The target is a THAP4-like heme-binding beta-barrel domain-containing protein from Dictyosteliales.

Target sequence: MNIHSNISKFAFILGKWSGKGEGIYPTIQSFKYTEEMEFTTNGKPFIAYQQKTWNDQGSPLHCESGYLRFPPNGSIEWVISEPTGVTEIYEGRVENSDNGDTIKICFKLTNIQRTPTAKAPHTTNVHRNLVYNSKNNTLSYYLDMATEKTVELTRHLEAHFEKKN

Starting antibody Fv, numbered sequentially along each chain: VH: EVQLLESGGGLVQPGGSLRLSCAASGFDEDYYYGMWVRQAPGKGLEWVSGILWRMGIKVYADSVKGRFTISRDNSKNTLYLQMNSLRAEDTAVYYCAYVELPPSSVDPEEIWGQGTMVTVSS VL: DIQMTQSPSTLSASVGDRVTITCRASQSIKSNLAWYQQKPGKAPKLLIYKASNLQSGVPSRFSGSGSGTEFTLTISSLQPDDFATYYCQQNYSPQTFGQGTKVEIK

A model of the two together, with the target as the first chain:
């Protein structure tokens, strides 16, 4: 398998991850779902990303896709497209834990655009975090959002994955 | 303009059935949580049931589980509440409501109907 | 079920008064509490979500506070338009409402 040198230190993320996600809402109860994330490479200096969710009966719900990019400046970029007509661009940085067992990549929204017919979210800030734990080979995903109305970053999505063979 | 219109209320005997309808216009409810909330005369609000359409999840208050069924007809943009085995304590005004979901939903936009009266009496 | 208890059940106040309504949860709901206003013959209207966030279009005289099991809704200077019944609602689990507080303006 050819892994470009620009992405080699992120090889731990490659593959398919499966687990449970939870949507957290302001006036209704949270709901759980099944989630997969898949990260693939073709030897080029980027990682392809695909995400899918299912309900508890196995029916498909939501998906998104995009790319992780690794420009020479040492940042990580995450470009995400959604079937709702929204495109999101993030800039990320790696943060390690004090003990070195955890790799956290903290992504902050830098641009959000939508097609003319897509609903206009009033998002002012979004953080997406990926947390890899090398001791148990697990991946966690967290999404926090803020708007002009809800100015504090508020947890909206959380998911916990194990590597799928 | 987004509007909700409930219908299907009326007088019914104990043990009977009714189907409430909530017609929606002016929005794509695929991105909403749909719910029914009832209010007995002179009493407070009670959440009855909800449907998270995109996740295929239906939830019910304990007081109505097994008797009520929430559903949606995509072709008619209509939320339903099928009420079976009705009891006197089900007498209430029934409101339908929609709550907007992510990705834009950390600010809760809610749309409420005007309510429809259900009376369960011999 | 998480039970929500409001106090008082009825409150009489004059225009300009500071009004406080409390809501107590039977177990911790963190900040998963909303406040609704309902006027006679009308559907409920969301005022506050996540304990302290003011909904768009709601006057700034309304505020919410609290976490865990105890929450308050405050109207800093009561106006004639504030005659209504107020409900708290938890959404940590399947939604439940308090029994309501009727605010009467003298």
């Amino acid at each position: 398998m050819n892994i470009h040198s620009n992405i080699s230190k992120f090889a731990f993320i490659l593959g398919k991850w499966s687990g449970k996600g939870e949507g957290i809402y302001p006036t209704i109860q949270s709901f759980k779902y099944t989630e997969e994330m898949e990260f693939t490479t073709n030897g080029k200096p980027f990682i392809a990303y695909q995400q899918k969710t299912w309900n508890d009966q196995g029916s498909p719900l939501h998906c998104e896709s995009g790319y992780l990019r690794f420009p020479p400046n040492g940042s990580i970029e995450w470009v995400i497209s959604e079937p709702t007509g929204v495109t999101e661009i993030y800039e990320g940085r790696v943060e390690n834990s004090d003990n070195g067992d955890t790799i956290k990549i903290c992504f902050k929204l830098t641009n959000i655009q939508r097609t003319p017919t897509a609903k206009a979210p009033h998002t002012t800030n979004v953080h997406r975090n990926l947390v890899y734990n090398s001791k148990n080979n697990t991946l966690s995903y967290y999404l926090d959002m803020a708007t002009e109305k809800t100015v504090e970053l508020t947890r909206h999505l959380e998911a916990h994955f194990e590597k799928k063979n | 303009e987004v509007q909700l219109l409930e219908s299907g209320g009326g007088l019914v005997q104990p043990g009977g059935s009714l189907r409430l309808s909530c017609a929606a216009s002016g929005f794509d409810e695929d991105y909403y949580y749909g719910m029914w909330v009832r209010q007995a005369p002179g009493k407070g609000l009670e959440w009855v049931s909800g449907i998270l359409w995109r996740m295929g999840i239906k939830v019910y208050a304990d007081s109505v589980k097994g008797r009520f069924t929430i559903s949606r007809d995509n072709s008619k943009n209509t939320l339903y509440l099928q009420m079976n085995s009705l009891r006197a304590e089900d007498t209430a005004v029934y409101y339908c409501a929609y709550v907007e979901l992510p990705p834009s939903s950390v600010d809760p936009e809610e749309i409420w109907g005007q309510g429809t009266m259900v009376t369960v009496s011999s | 079920d998480i039970q929500m208890t409001q106090s008082p059940s009825t409150l009489s106040a004059s225009v300009g008064d500071r009004v406080t309504i409390t809501c107590r949860a039977s177990q911790s709901i963190k900040s998963n509490l909303a406040w609704y206003q309902q006027k006679p013959g009308k559907a409920p209207k969301l005022l506050i979500y996540k304990a302290s966030n003011l909904q768009s279009g709601v006057p700034s005289r309304f505020s919410g506070s609290g976490s865990g099991t105890e929450f308050t809704l405050t109207i800093s200077s009561l106006q004639p338009d504030d005659f209504a019944t107020y409900y708290c609602q938890q959404n940590y689990s399947p939604q439940t409402f308090g029994q309501g507080t009727k605010v009467e303006i003298k």

All structures and effects on binding described here come from computation, not from experiment.

The first variant carries VH P103R in CDR-H3, and predicted binding is greatly improved. Pro103 only grazes the target's Glu82, Thr123 and Met145. Arginine reaches His62, hydrogen bonds to it and lies against both it and Leu157, while its backbone bonds to His156. Proline has neither a long side chain nor a backbone NH, so the gain plausibly comes from filling an underused site. This variant becomes the running best.

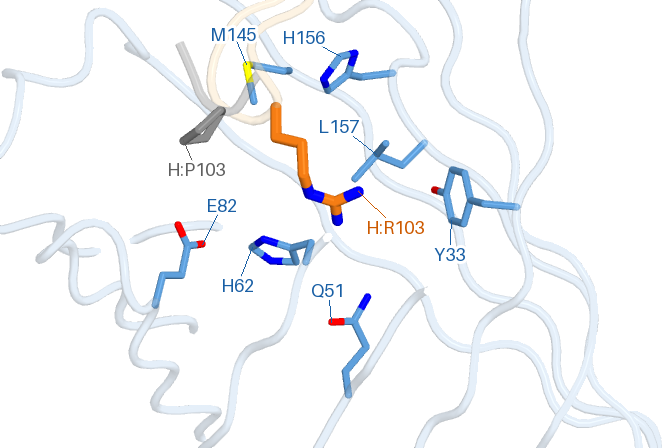
VH P103R near target His62, His156 and Leu157, with the old side chain in gray, the new one in orange and target residues in blue. In every panel, a dashed line is a polar contact in that particular model; the discussion ignores those that don't recur across predictions.

Adding VH S104Y at the next position improves the modelled interface. The small serine makes only marginal contact with the target's Thr123 and Met145. Tyrosine hydrogen bonds to Glu82 and Glu88, rests against Val86, Ile112 and Pro121, and pairs backbone to backbone with His122. VH Arg103 also gains a salt bridge to Glu82. A ring tipped with a hydroxyl seems well suited to this mix of acidic and nonpolar residues, and the mutation is carried forward.

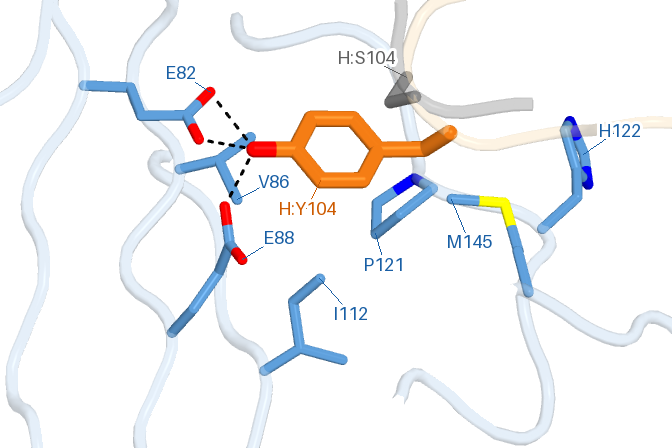
VH S104Y with target Glu82, Val86, Glu88, Ile112 and Pro121.

With VH I57F in CDR-H2, predicted binding is essentially unchanged. Isoleucine sits against the target's Phe31, whereas phenylalanine loses that contact and merely brushes Gln29. Elsewhere, VH Arg54 gains a backbone hydrogen bond to target Asn55 and VH Glu109 a salt bridge to Lys149, which may offset the loss. The running best keeps Ile57.

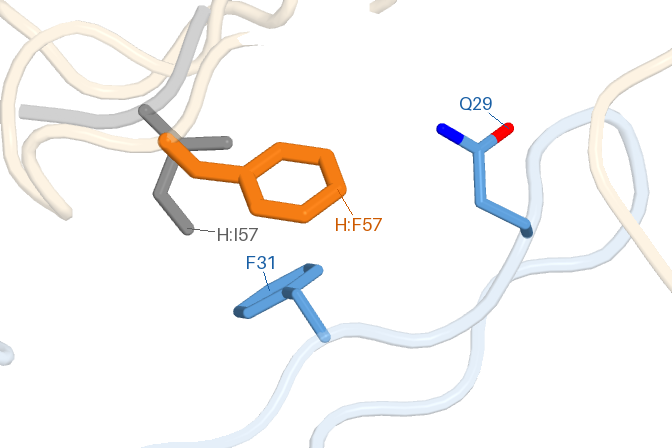
VH I57F beside target Gln29 and Phe31.

VH D107N, in CDR-H3, makes the modelled interface deteriorate sharply. Asp107 hydrogen bonds to the target's Thr147 and Thr150, including the Thr150 backbone, and lies against Lys149. Asparagine is almost the same size, yet holds no stable contact, and VH Glu100 and Tyr104 lose polar contacts too. This target loop probably needs a carboxylate, which accepts hydrogen bonds on both oxygens and complements the nearby lysine. Asp107 stays.

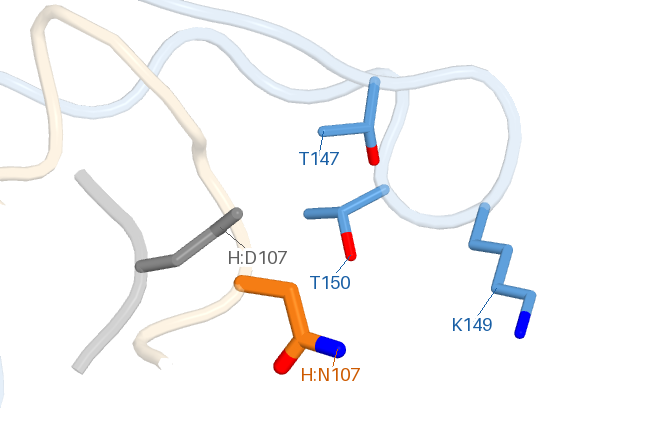
VH D107N with target Thr147, Lys149 and Thr150.

In CDR-L2, VL S56F has no appreciable effect on predicted binding. Serine and phenylalanine both just skim the target's Lys149, so the larger side chain finds no additional surface to cover. The mutation is not kept.

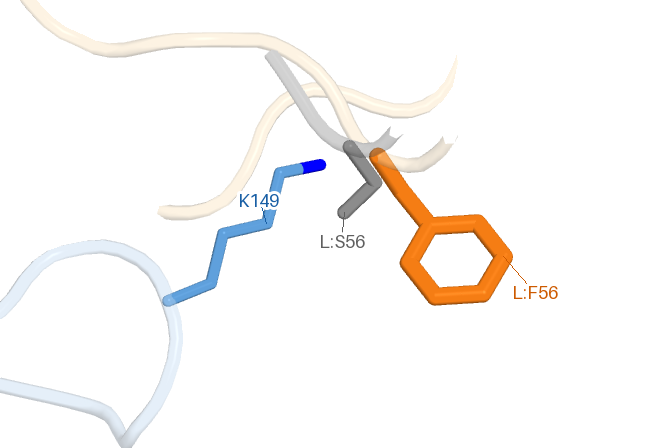
VL S56F next to target Lys149.

Predicted binding is strongly reduced by VH V106Y in CDR-H3. Valine nestles among the target's Met145, Thr150 and His156. Tyrosine retains the first two and reaches Pro26 and Thr154, but gives up His156. VH Arg103 also loses its backbone bond to His156, and VL Tyr49 no longer rests on Lys149 and Thr150. The ring appears too bulky to fit without disturbing its neighbours, and Val106 remains.

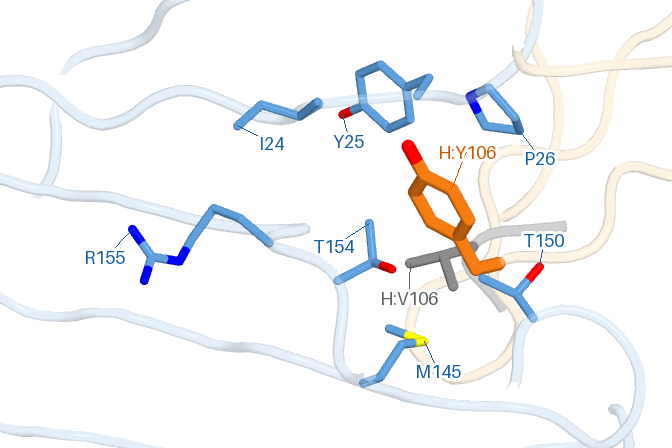
VH V106Y among target Pro26, Met145, Thr150 and Thr154.

Back at position 107, VH D107T leaves predicted binding greatly reduced. Threonine keeps none of the aspartate's contacts with target Thr147, Lys149 and Thr150, and VH Arg103 loses its backbone bond to His156. Since neither an amide nor a hydroxyl can stand in, polarity alone seems insufficient, which supports a role for the charged carboxylate. The running best is unchanged.

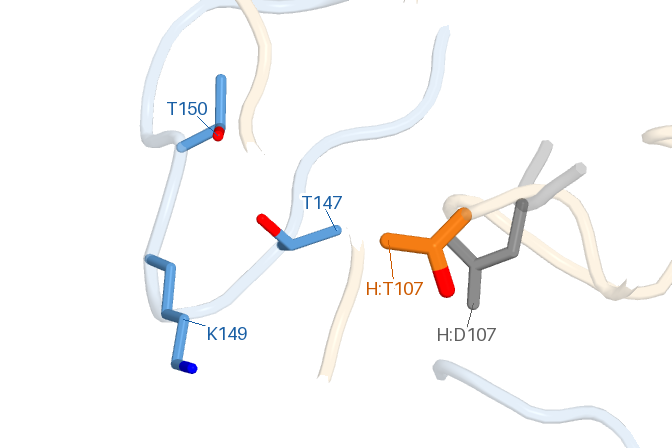
VH D107T with target Thr147, Lys149 and Thr150.

The next variant combines VH L101V and P102S in CDR-H3 with VL N91H in CDR-L3, and the modelled interface improves. Val101 keeps the leucine's contact with target Tyr25 but loses Ile28, while Ser102, like the proline, stays at the fringe near His156. His91 preserves the asparagine's hydrogen bond to the Pro26 backbone and its contacts with Thr27 and Ile28, and also leans against Pro26.

Elsewhere, VL Lys50 gains contact with target Thr154, while VH Arg103 loses its salt bridge to Glu82 and VH Tyr104 loses Ile112 and His122. A closer fit around Pro26 could contribute, but no single mutation can be credited. All three enter the running best.

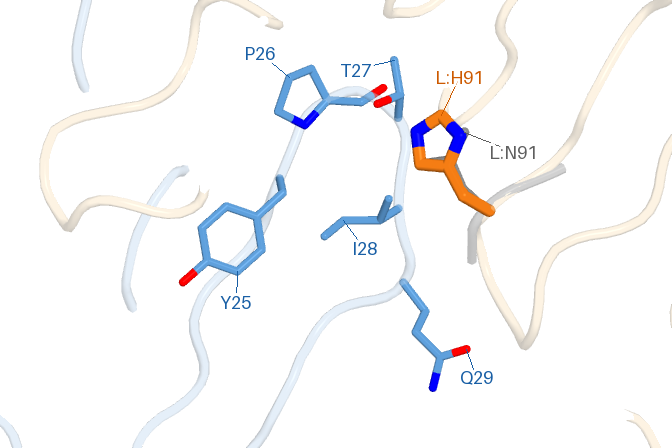
VL N91H against the target loop from Tyr25 to Gln29.

VL N53T in CDR-L2 leaves predicted binding where it was. The asparagine has only a glancing contact with target Thr150, and threonine has no lasting contact at all. VH Pro108 and VL Gln55 lose their hydrogen bonds to Lys149 without evident cost. Asn53 is retained.

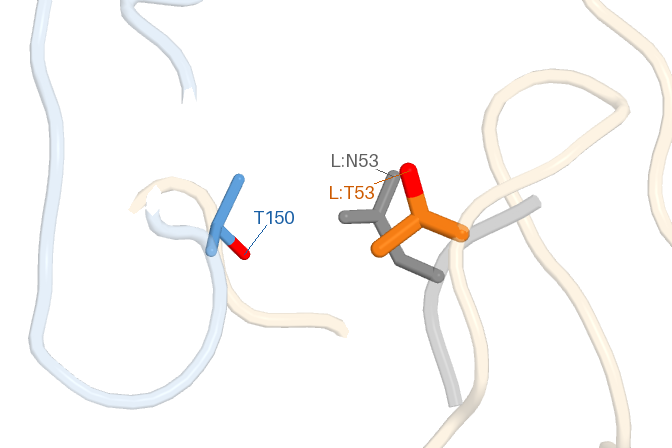
VL N53T near target Thr150.

For VL P94T in CDR-L3, the modelled interface neither improves nor deteriorates. Both side chains sit at the edge, just reaching target Gln29. VL Gln95 gains a hydrogen bond to that residue, but VL Tyr49 and Lys50 loosen against Thr150 and Thr154. The mutation is not carried forward.

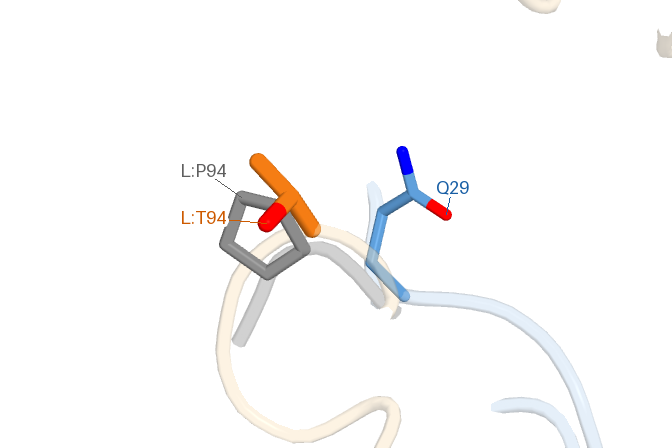
VL P94T beside target Gln29.

Combining VH R54S and K58I in CDR-H2 with VL P94T also leaves predicted binding unchanged. Arg54 lies along target Leu61 and hydrogen bonds to its backbone, whereas serine hardly reaches it. Position 58 makes no stable contact as either lysine or isoleucine, and position 94 remains marginal at Gln29. The Arg54 contacts therefore look dispensable, at least in this combination. None of the three is kept.

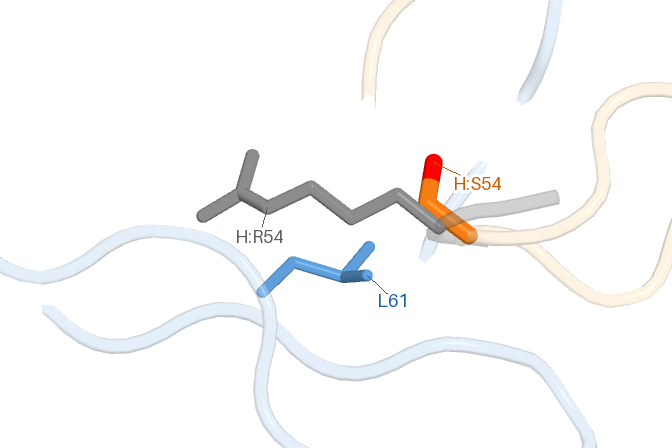
VH R54S next to target Leu61.

Predicted binding holds level with VL Q55E in CDR-L2. The glutamine's hydrogen bond to target Lys149 becomes a salt bridge, while VL Tyr49 loses some contact with Thr150 and VL Gln95 with Ile28. Burying a new charge costs water contacts, which may explain why the ion pair offers no net advantage. Gln55 stays in the running best.

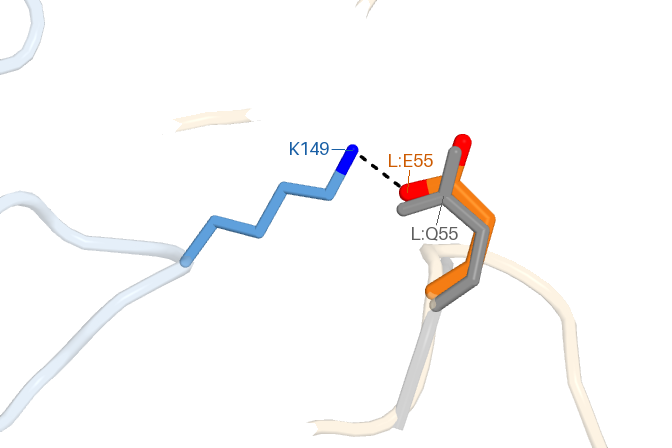
VL Q55E with target Lys149.

VH Y104R gives a modelled interface about as good as that of the running best. The tyrosine's hydrogen bonds to target Glu82 and Glu88 become salt bridges, but its contacts with Pro121 and Met145 disappear, and the new positive charge sits close to the target's Arg128. These effects probably cancel. Either long hydrogen-bond donor can serve the acidic pair, and Tyr104 is retained.

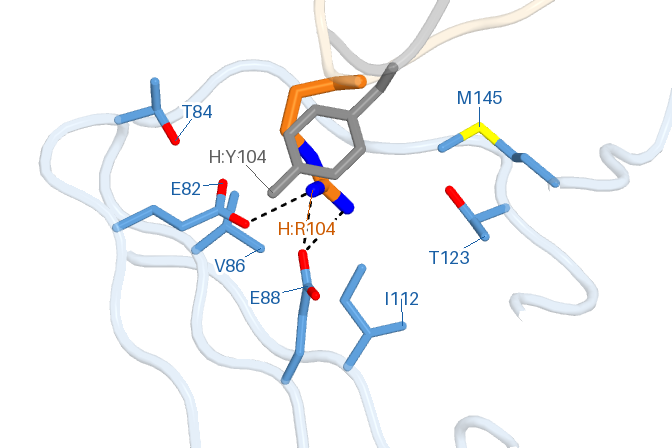
VH Y104R with target Glu82, Val86, Glu88 and Met145.

With VH P108A in CDR-H3, there is no real change in predicted binding. Alanine reproduces both the proline's contact with target Pro26 and its backbone hydrogen bond to Lys149, so the ring itself seems unnecessary. With nothing gained, Pro108 stays.

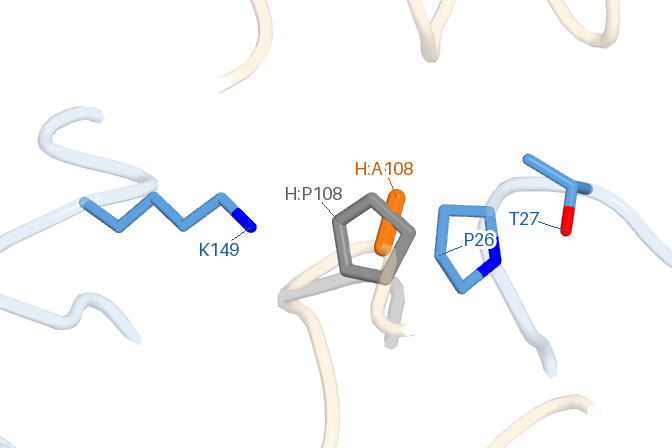
VH P108A near target Pro26, Thr27 and Lys149.

VH E100L, R103F and Y104R, made together in CDR-H3, leave predicted binding about the same. Leu100 gives up the glutamate's salt bridge to target Lys119. Phe103 loses the arginine's hydrogen bond to His62, but fits against Tyr33, Leu61, His62 and Leu157 and keeps the backbone bond to His156. Arg104 now supplies a hydrogen bond to His62 and forms salt bridges with Glu64 and Glu82, though it lacks the tyrosine's contacts with Glu88, Pro121 and Met145 and again approaches Arg128. The ring and the positive charge have in effect traded places, apparently giving an equivalent arrangement. The running best is not replaced.

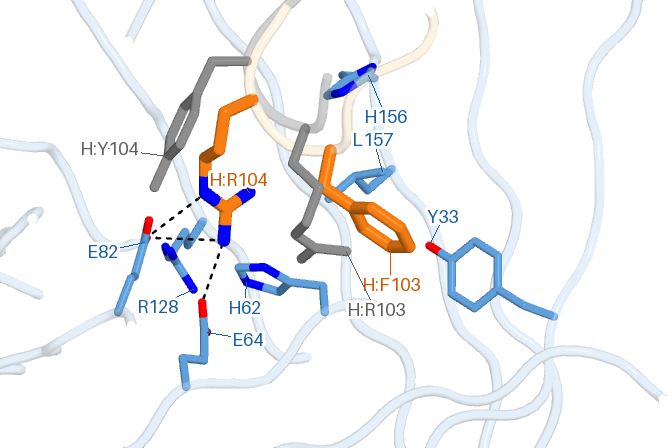
VH R103F and Y104R with target Tyr33, His62, Glu64, Glu82, Arg128 and Leu157.

After VL A34H in CDR-L1, the modelled interface deteriorates severely. Alanine makes only light contact with target Thr27, and with histidine the complex cannot be placed reliably, so its contacts are unknown. Position 34 usually lies close to where VH and VL meet, and a ring may crowd the space that receives Thr27. Ala34 is kept.

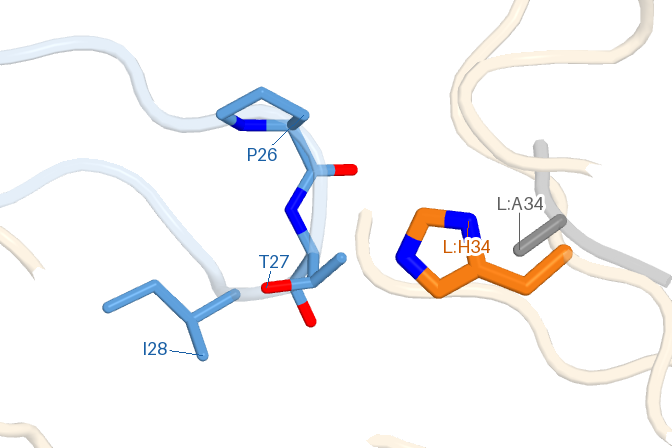
VL A34H near target Pro26, Thr27 and Ile28.

The overall best design carries VH L101V, P102S, P103R and S104Y together with VL N91H. Its predicted binding is greatly improved over the start, and its interface is modelled with confidence.

Final sequence: VH: EVQLLESGGGLVQPGGSLRLSCAASGFDEDYYYGMWVRQAPGKGLEWVSGILWRMGIKVYADSVKGRFTISRDNSKNTLYLQMNSLRAEDTAVYYCAYVEVSRYSVDPEEIWGQGTMVTVSS VL: DIQMTQSPSTLSASVGDRVTITCRASQSIKSNLAWYQQKPGKAPKLLIYKASNLQSGVPSRFSGSGSGTEFTLTISSLQPDDFATYYCQQHYSPQTFGQGTKVEIK

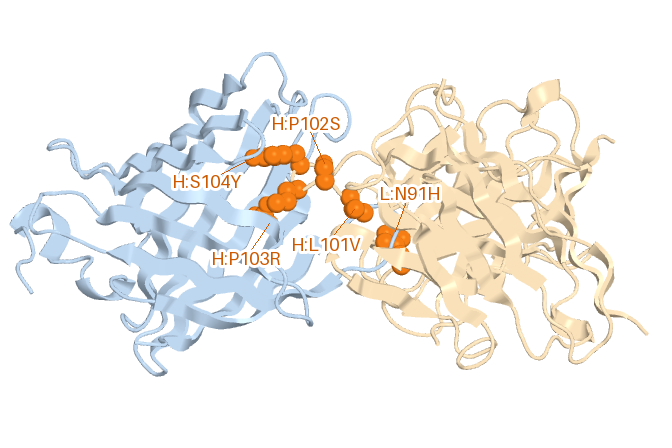
The final complex, with the target in pale blue, the binder in pale orange and side chains that differ from the start as orange spheres.

The predictions favor a binder that engages this target mainly through CDR-H3. They call for aspartate at VH 107, facing Thr147, Lys149 and Thr150, and a compact nonpolar residue such as valine at VH 106, against Met145 and His156. VH 103 and 104 need large side chains that reach His62 and the acidic patch around Glu82 and Glu88. Arginine followed by tyrosine does this well, though arginine is tolerated at 104, as is phenylalanine at 103 in the combination tried.

Around that core, the favored design holds the target's Tyr25 to Ile28 loop with VH Val101 and Glu110 and VL Gln89 and His91. It covers target Phe31 with aromatic and nonpolar residues at VH 33, 52, 55 and 57, although most of these supporting positions were not varied alone. The mutations tried at VL 53, 55, 56 and 94 and VH 108 make little predicted difference, and an added salt bridge is no guarantee of a gain. The changes to avoid are a neutral replacement for VH Asp107 and a bulky ring at VH 106 or VL 34.